# A minibinder against an archaeal Big-1 domain-containing protein

The target was a Big-1 domain-containing protein from unclassified Candidatus Bathyarchaeota, possibly a single domain of the full protein.

Target sequence: MTRDPRTIAPGEKSTFTIQMDDSGRPLQDVEISFEVQPKEAGSMESDKVKTDAKGCATGIFVASKSIDKDVDALVKAKWKMGGQDKDCTMIVEVRPGLSKTK

Starting minibinder, 87 residues: MKLELYFFKDKDGNTVVAVEAGDYSLATITIDKDGNIDVTYNESELGKDYVKKVKEAKDEILKFVKKIIAEGFDPDEPERKYEFVIQ

Computed backbone of the complex, before any changes:
Amino acid sequence: MTRDPRTIAPGEKSTFTIQMDDSGRPLQDVEISFEVQPKEAGSMESDKVKTDAKGCATGIFVASKSIDKDVDALVKAKWKMGGQDKDCTMIVEVRPGLSKTK
Amino acid sequence: MKLELYFFKDKDGNTVVAVEAGDYSLATITIDKDGNIDVTYNESELGKDYVKKVKEAKDEILKFVKKIIAEGFDPDEPERKYEFVIQ
């Protein structure tokens, strides 16, 4: 899983890209659920996404507009593989100081 | 290779460690209240060489993680990030 950008202002977005494969073979239709902690940091535009024919899925985190302090948002992606629960976690830095132009 | 390790507590009391290098998530370590450890590697074509290095250093990484847990970390502190260098 990759994240871009790492650091955003309140109300801005960060894009999470997930690719699923099995030894180089893309895994289509894998359902991925997202969790955000703390919930006050923001939300995902969609709580669930599925991988496409290339094994790729995209999640979009939107930082809350009401954040007035530096917050690190923990974004956890969860899925099942062969009956096993899997997860992957990344951080998005939400920084109110970035809301100012220049 | 420099890793960034972010330590969290989830709502169930598990310790979660996000293992990152730059913009890549390489692994997630979850340690439950009983001390059971689960390591999930982010297997992908783009990051596979980085993930390979993390797998090779798994025991070193886990030893460091256990040390931090034993010393204690404040899950509410914004600076719960640790740098850890592997070959």

The modelled site lay mostly on β-strands. It took in the target's N-terminal residues from M1 to R6, the stretch from D87 to R95, and neighbouring segments around Q19, Q37 and D72. All structures and binding effects described here were computed, and none were measured. Each mutant was made from the running best and compared with it, beginning with the starting design.

## Helix 1 and the binder's loops

Mutant 1 carried K66E and was predicted to bind much like the starting design. The substitution reversed a charge on helix 1. Neither version could be placed on the target with confidence, so there were no contacts to interpret, and K66 stayed.

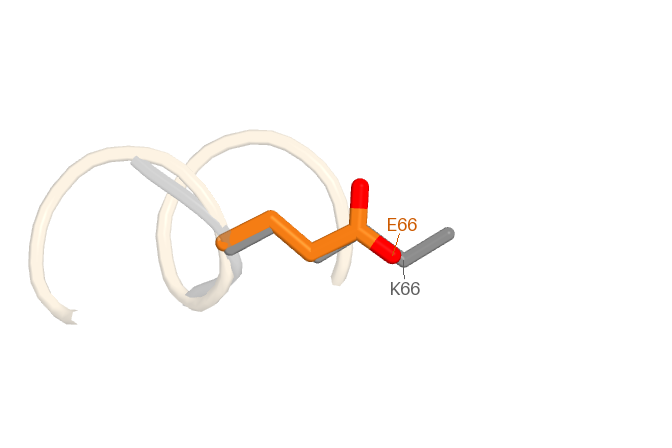
K66E, with the old binder laid onto the new pose, the old side chain gray and the new one orange; target residues, blue in close-ups, are too distant to be drawn. Only one of the repeated predictions is pictured each time, with dashes for its possible hydrogen bonds; only those that persist from model to model count as bonds in the text.

Under P78Y, predicted affinity held about steady. Exchanging a rigid loop proline for a large aromatic side chain still left the binder without a reliable pose, and the starting design remained the running best.

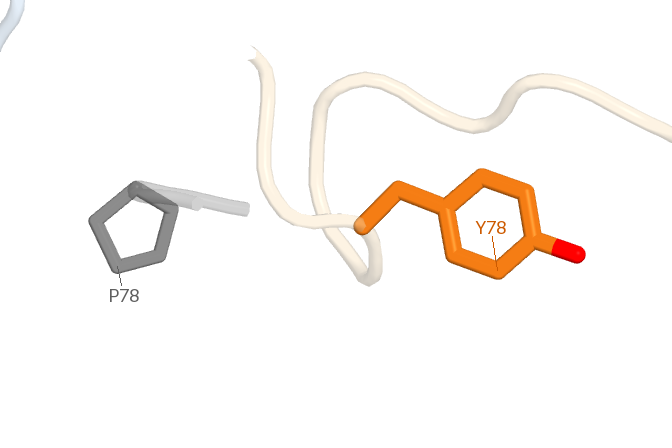
P78Y, with the old binder laid onto the new pose and no target residue near enough to draw.

After N42D, the binder was expected to hold the target more tightly than the running best did. A confident pose appeared, in which loop residue D42 hydrogen-bonded to the backbone of target M1 and packed against target C88. Aspartate has nearly the shape of asparagine, so the gain plausibly came from its charge, which makes it a stronger hydrogen-bond acceptor. N42D was carried forward.

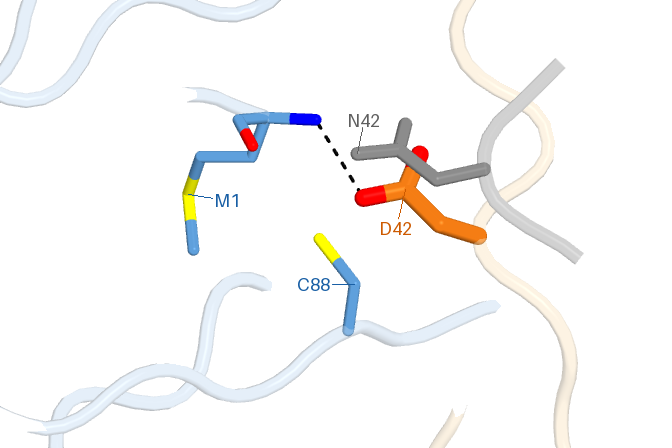
Binder substitution N42D with target M1 and C88.

It would seem that D10T with D42W left predicted affinity lower. Binder D10, on strand 1, had only grazed target Q37, whereas D42 had engaged target M1 and C88. The mutant no longer had a dependable pose. Replacing the small carboxylate with a bulky indole was the likelier cause, although the two substitutions were not separated. Both were dropped.

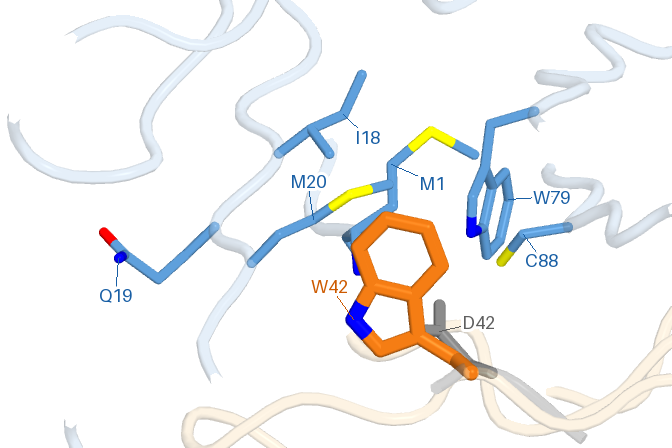
Binder substitution D42W with target M1, I18, Q19, M20, W79 and C88.

## Strand 2 and the target's arginines

The E20D mutant was predicted to engage the target less strongly than the running best did. On strand 2, binder E20 had formed salt bridges with target R3 and R6, rested against M90 and hydrogen-bonded to the backbone of I91. With D20 the pose became uncertain. Aspartate keeps the charge but is one methylene shorter, which suggested that reach mattered here. E20 stayed.

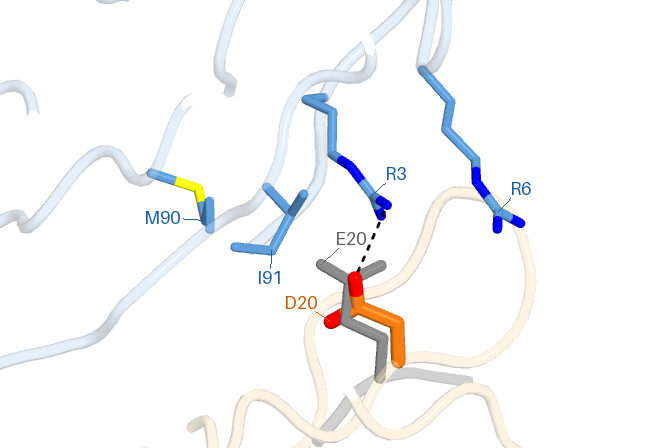
Binder substitution E20D with target R3, R6, M90 and I91.

As for A18N with D23Y, the modelled binding was far looser. Binder A18 had packed against target T89. Loop residue D23 had made a backbone-to-backbone hydrogen bond and a salt bridge with target R3, while lying near the like charge of D4. The mutant could not be placed reliably. A polar amide at a packing position or the loss of the acid beside R3 could have been responsible, and neither substitution was kept.

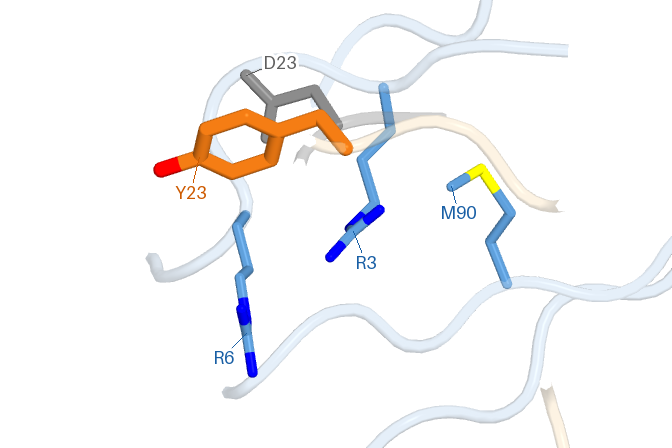
Binder substitution D23Y with target R3, R6 and M90.

## The flanks of the interface

Under L46K, computed affinity stayed about level. On helix 1, binder L46 had lain against target T2, T17, I18 and Q19. Lysine retained the contacts with T2 and Q19, perhaps through the hydrocarbon part of its side chain, and losing the others had no evident cost. The running best kept L46.

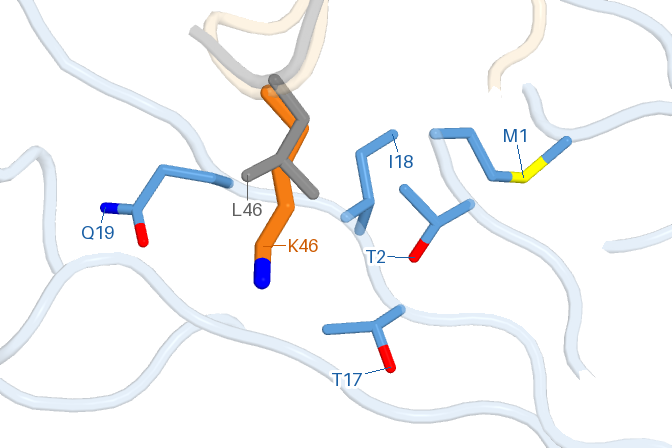
Binder substitution L46K with target M1, T2, T17, I18 and Q19.

After Y6F and T40S, the binder was predicted to hold on about as tightly as the running best. On strand 1, F6 still packed against target I91 but lacked the tyrosine's hydrogen bond to R6. On strand 4, S40 traded packing against target D87 for a hydrogen bond to its backbone. Elsewhere, binder G22 lost its backbone hydrogen bond to target R6, binder P78 left target D70, and binder K81 approached the like charge of R6. These shifts were either minor or offsetting, and the pair was not kept.

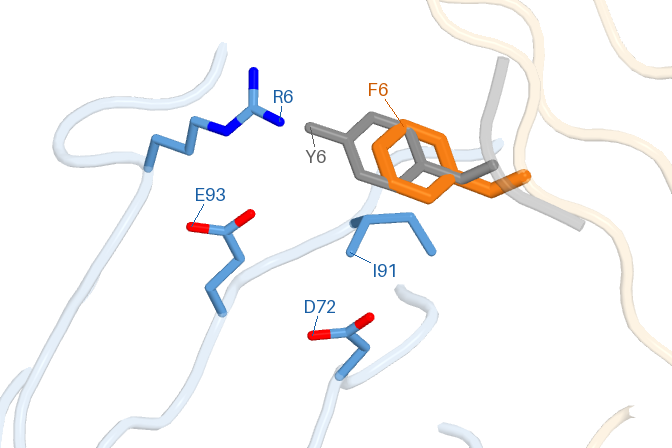
Binder substitution Y6F with target R6, D72, I91 and E93.

P78K with R80Y seemed to leave predicted affinity where it was. On strand 5, binder R80 had scarcely reached target D72, while Y80 packed against it and hydrogen-bonded to it. Meanwhile K78 gave up the proline's packing against target D70 and sat near the positive charge of target R95. A gain and a penalty may have cancelled, or neither may have mattered much. The running best was unchanged.

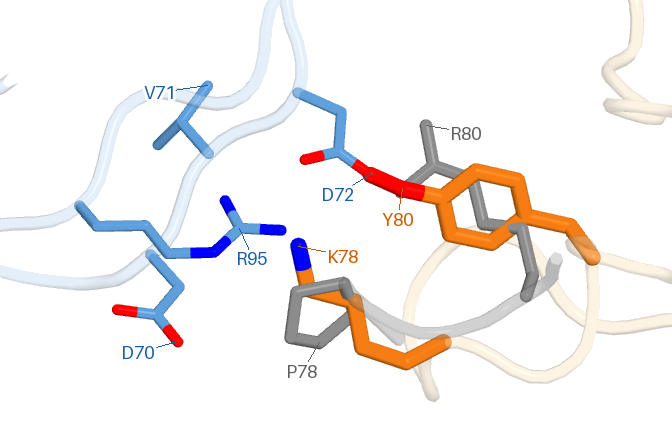
Binder substitutions P78K and R80Y with target D70, V71, D72 and R95.

The L46A mutant engaged the target, as modelled, about as strongly as the running best did. Of the leucine's packing against target T2, T17, I18 and Q19, only a glancing contact with T2 remained. Together with L46K, this implied that the patch contributed little, however well packed it looked. The alanine was not adopted.

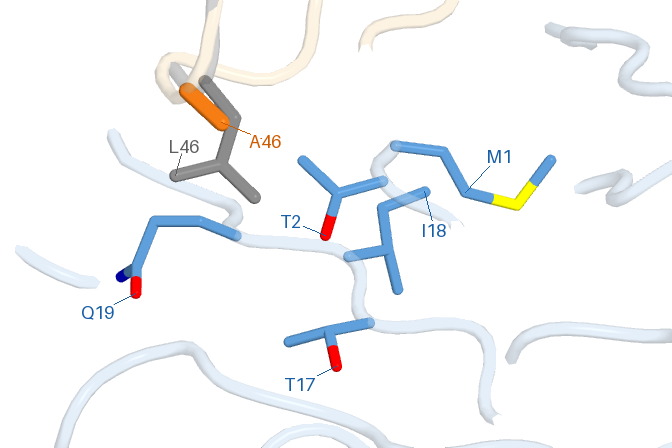
Binder substitution L46A with target M1, T2, T17, I18 and Q19.

## Across the binder's strands

With Y24R and R80L, the binder was predicted to bind more tightly. On strand 3, R24 packed against target T2 as the tyrosine had, and L80 made no lasting contact where the arginine had brushed target D72. Binder E45 exchanged packing against target D21 for a backbone hydrogen bond to it. Binder E43 lost a salt bridge with target K86, and binder L46 came off target T2. These contacts did not clearly explain the gain. Both substitutions were carried forward, with neither individually credited.

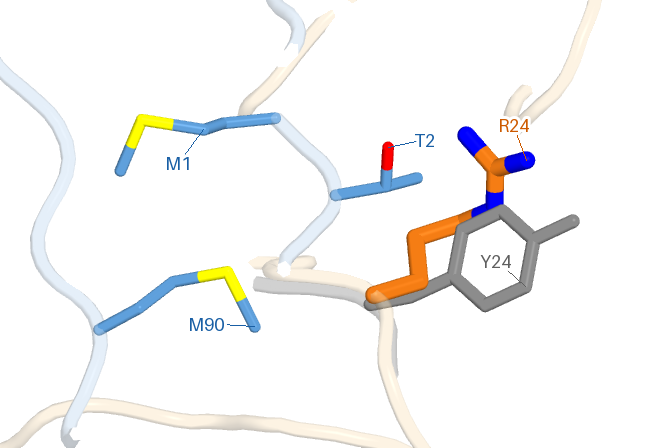
Binder substitution Y24R with target M1, T2 and M90.

Under R24D and T28S, predicted affinity went down. D24 hydrogen-bonded to target T2 instead of packing against it. Further along strand 3, T28 had hydrogen-bonded to the backbone of target T89, but S28 only skimmed D87, C88 and T89. The backbone hydrogen bond from binder E45 to target D21 also disappeared. Threonine's methyl group may have helped orient its hydroxyl, though the charge reversal at position 24 could equally have mattered. Both were dropped.

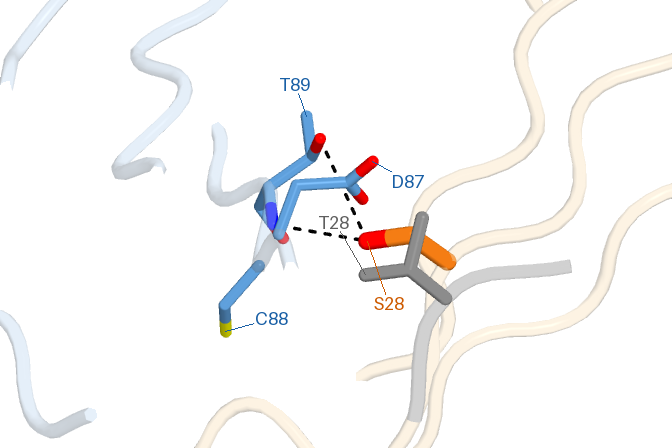
Binder substitution T28S with target D87, C88 and T89.

After F8L and E20K, the binder was expected to hold on far more loosely than the running best. No trustworthy pose remained. On strand 1, binder F8 had covered target L74 and I91, a hydrophobic surface that leucine might fill less well. K20 put a positive charge where glutamate had paired with target R3 and R6. Repulsion was a likely explanation, given the earlier sensitivity of position 20, but F8L may have added to the loss. Neither was kept.

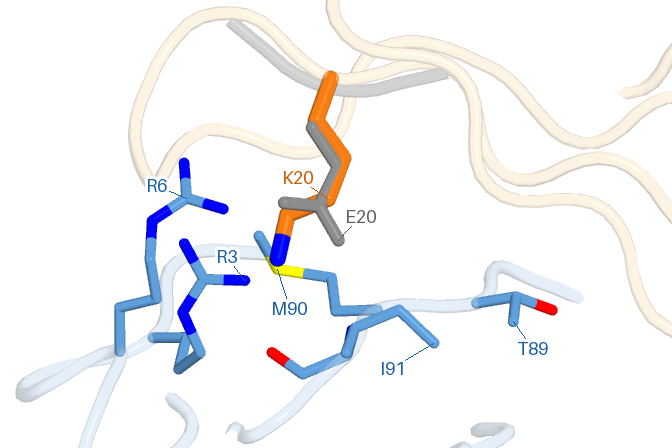
Binder substitution E20K, with the mutant laid onto the earlier design's pose, beside target R3, R6, T89, M90 and I91.

It would seem that A18P left computed affinity higher. Alanine had packed only against target T89, whereas proline also reached L74 and I91. Binder E4 gained packing against target R6, while binder T28 lost its hydrogen bond to the target T89 backbone. Proline often disrupts strands, but here its compact nonpolar ring appeared to suit the hydrophobic patch facing strand 2. A18P joined the running best.

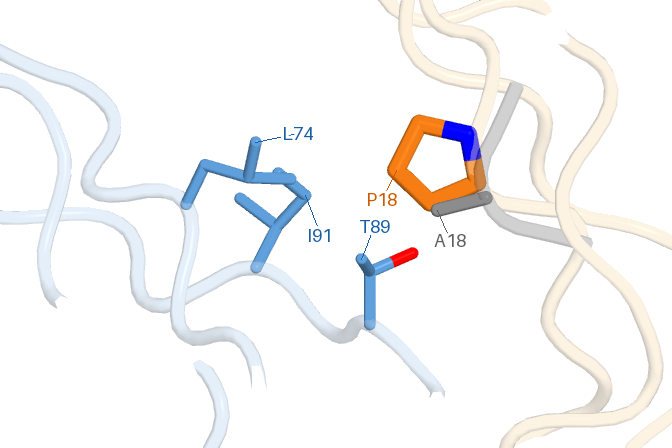
Binder substitution A18P with target L74, T89 and I91.

## The loop facing target D70 to D72

The mutant carrying E77P and E79G was predicted to engage the target far more strongly than the running best did. Binder E77 had made no persistent contact, while P77 packed against target V71. Binder E79 had sat near the like charge of target D70, while G79 had no charge and lightly touched D72. Binder F8 also shifted from target D72 to Q37 and P38, and the backbone hydrogen bond to Q37 passed from binder K9 to K11. Reduced repulsion, new packing and an altered loop shape could all have contributed. The substitutions were carried forward together.

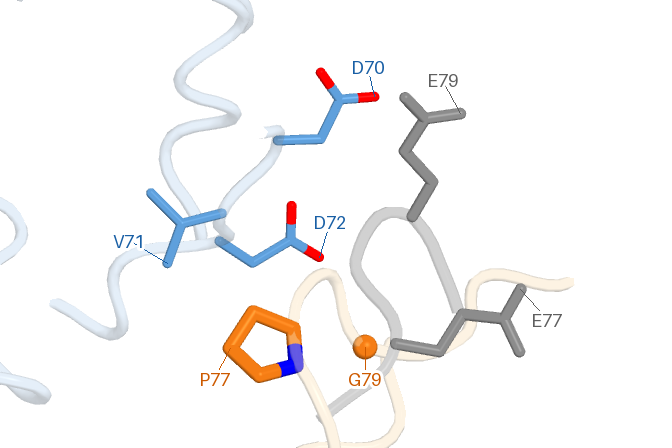
Binder substitutions E77P and E79G, with the old binder laid onto the new pose, beside target D70, V71 and D72.

## Around the target's N-terminal segment

For E4L with S25N, the prediction was much looser binding. On strand 1, binder E4 had packed against target R6 and formed a salt bridge with it, but L4 hardly met it. On strand 3, N25 kept the serine's hydrogen bonds to the backbones of target M1 and T89 and its contact with M90, while packing against C88 in place of M1. Binder F8 slid from target Q37 and P38 back to D72, binder K9 regained its bond to Q37, and binder Y6 lost packing against target E93. The missing salt bridge was the most obvious suspect, but E4L was not tested alone. Both were dropped.

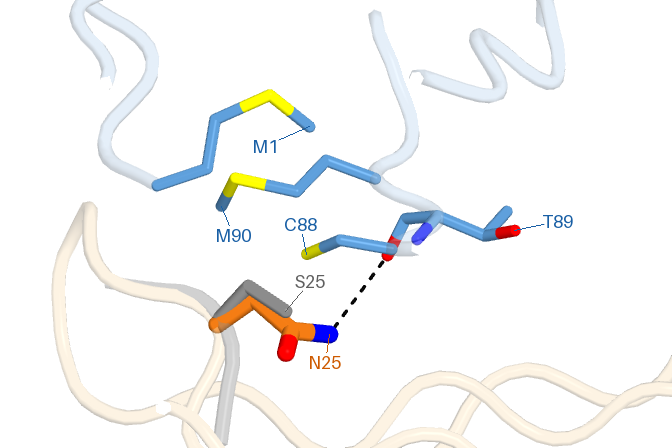
Binder substitution S25N with target M1, C88, T89 and M90.

Under E20D, now made in the current running best, predicted affinity fell sharply. D20 only brushed target R3, T89 and M90, without the glutamate's salt bridges to R3 and R6 or its hydrogen bond to the I91 backbone. Binder E4, Y6 and F8 lost packing against target R6, E93 and Q37 respectively, and F8 moved onto D72. The shorter acid again seemed unable to reach its partners, despite the gains made elsewhere. E20 was retained.

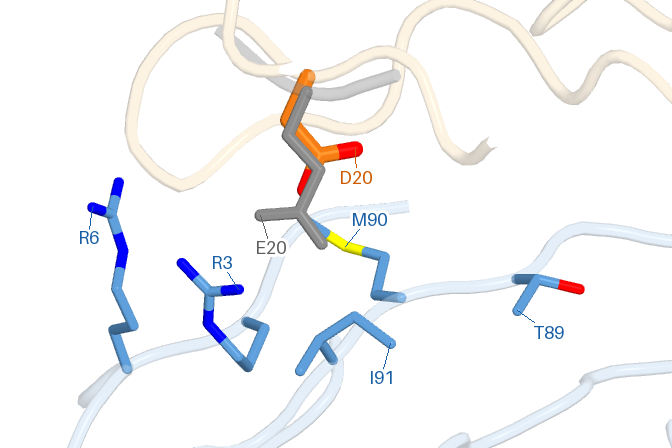
Binder substitution E20D with target R3, R6, T89, M90 and I91.

## The interface as a whole

The best design overall was the mutant that introduced E77P and E79G. It differed from the start by A18P, Y24R, N42D, E77P, E79G and R80L, had a confidently modelled interface, and was predicted to bind far more tightly than the starting design.

Final sequence: MKLELYFFKDKDGNTVVPVEAGDRSLATITIDKDGNIDVTYDESELGKDYVKKVKEAKDEILKFVKKIIAEGFDPDPPGLKYEFVIQ

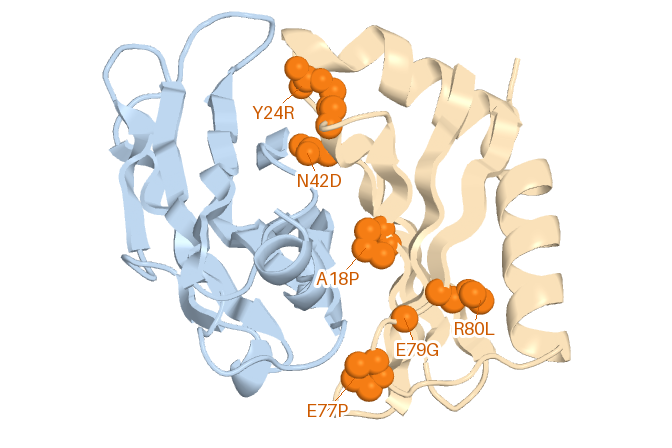
The whole final complex, with the target pale blue, the binder pale orange and the side chains that differ from the start as orange spheres.

The predictions favored acidic binder residues facing target R3 and R6. The clearest case was glutamate at position 20, where even aspartate lowered computed affinity in two backgrounds. Binder E4 and D23 also paired with these arginines, though the evidence for them came only from double mutants. At position 42, aspartate beside target M1 and C88 was preferred to asparagine and first brought a confident pose.

Against target L74, T89 and I91, the predictions favored compact nonpolar packing, with proline preferred to alanine at binder position 18 and binder Y6, F8 and V16 sharing that surface. Binder S25 and T28 supplied hydrogen bonds to the target's backbone in the final model, but neither was varied alone. Opposite target D70, V71 and D72, the uncharged loop of P77, P78 and G79 was favored over its acidic predecessor. Position 46 tolerated leucine, lysine and alanine alike.

The predictions argued against shortening E20 and, less directly, against removing or reversing the negative charges facing the target's arginines, putting a bulky residue at position 42, or placing acids in the loop beside target D70.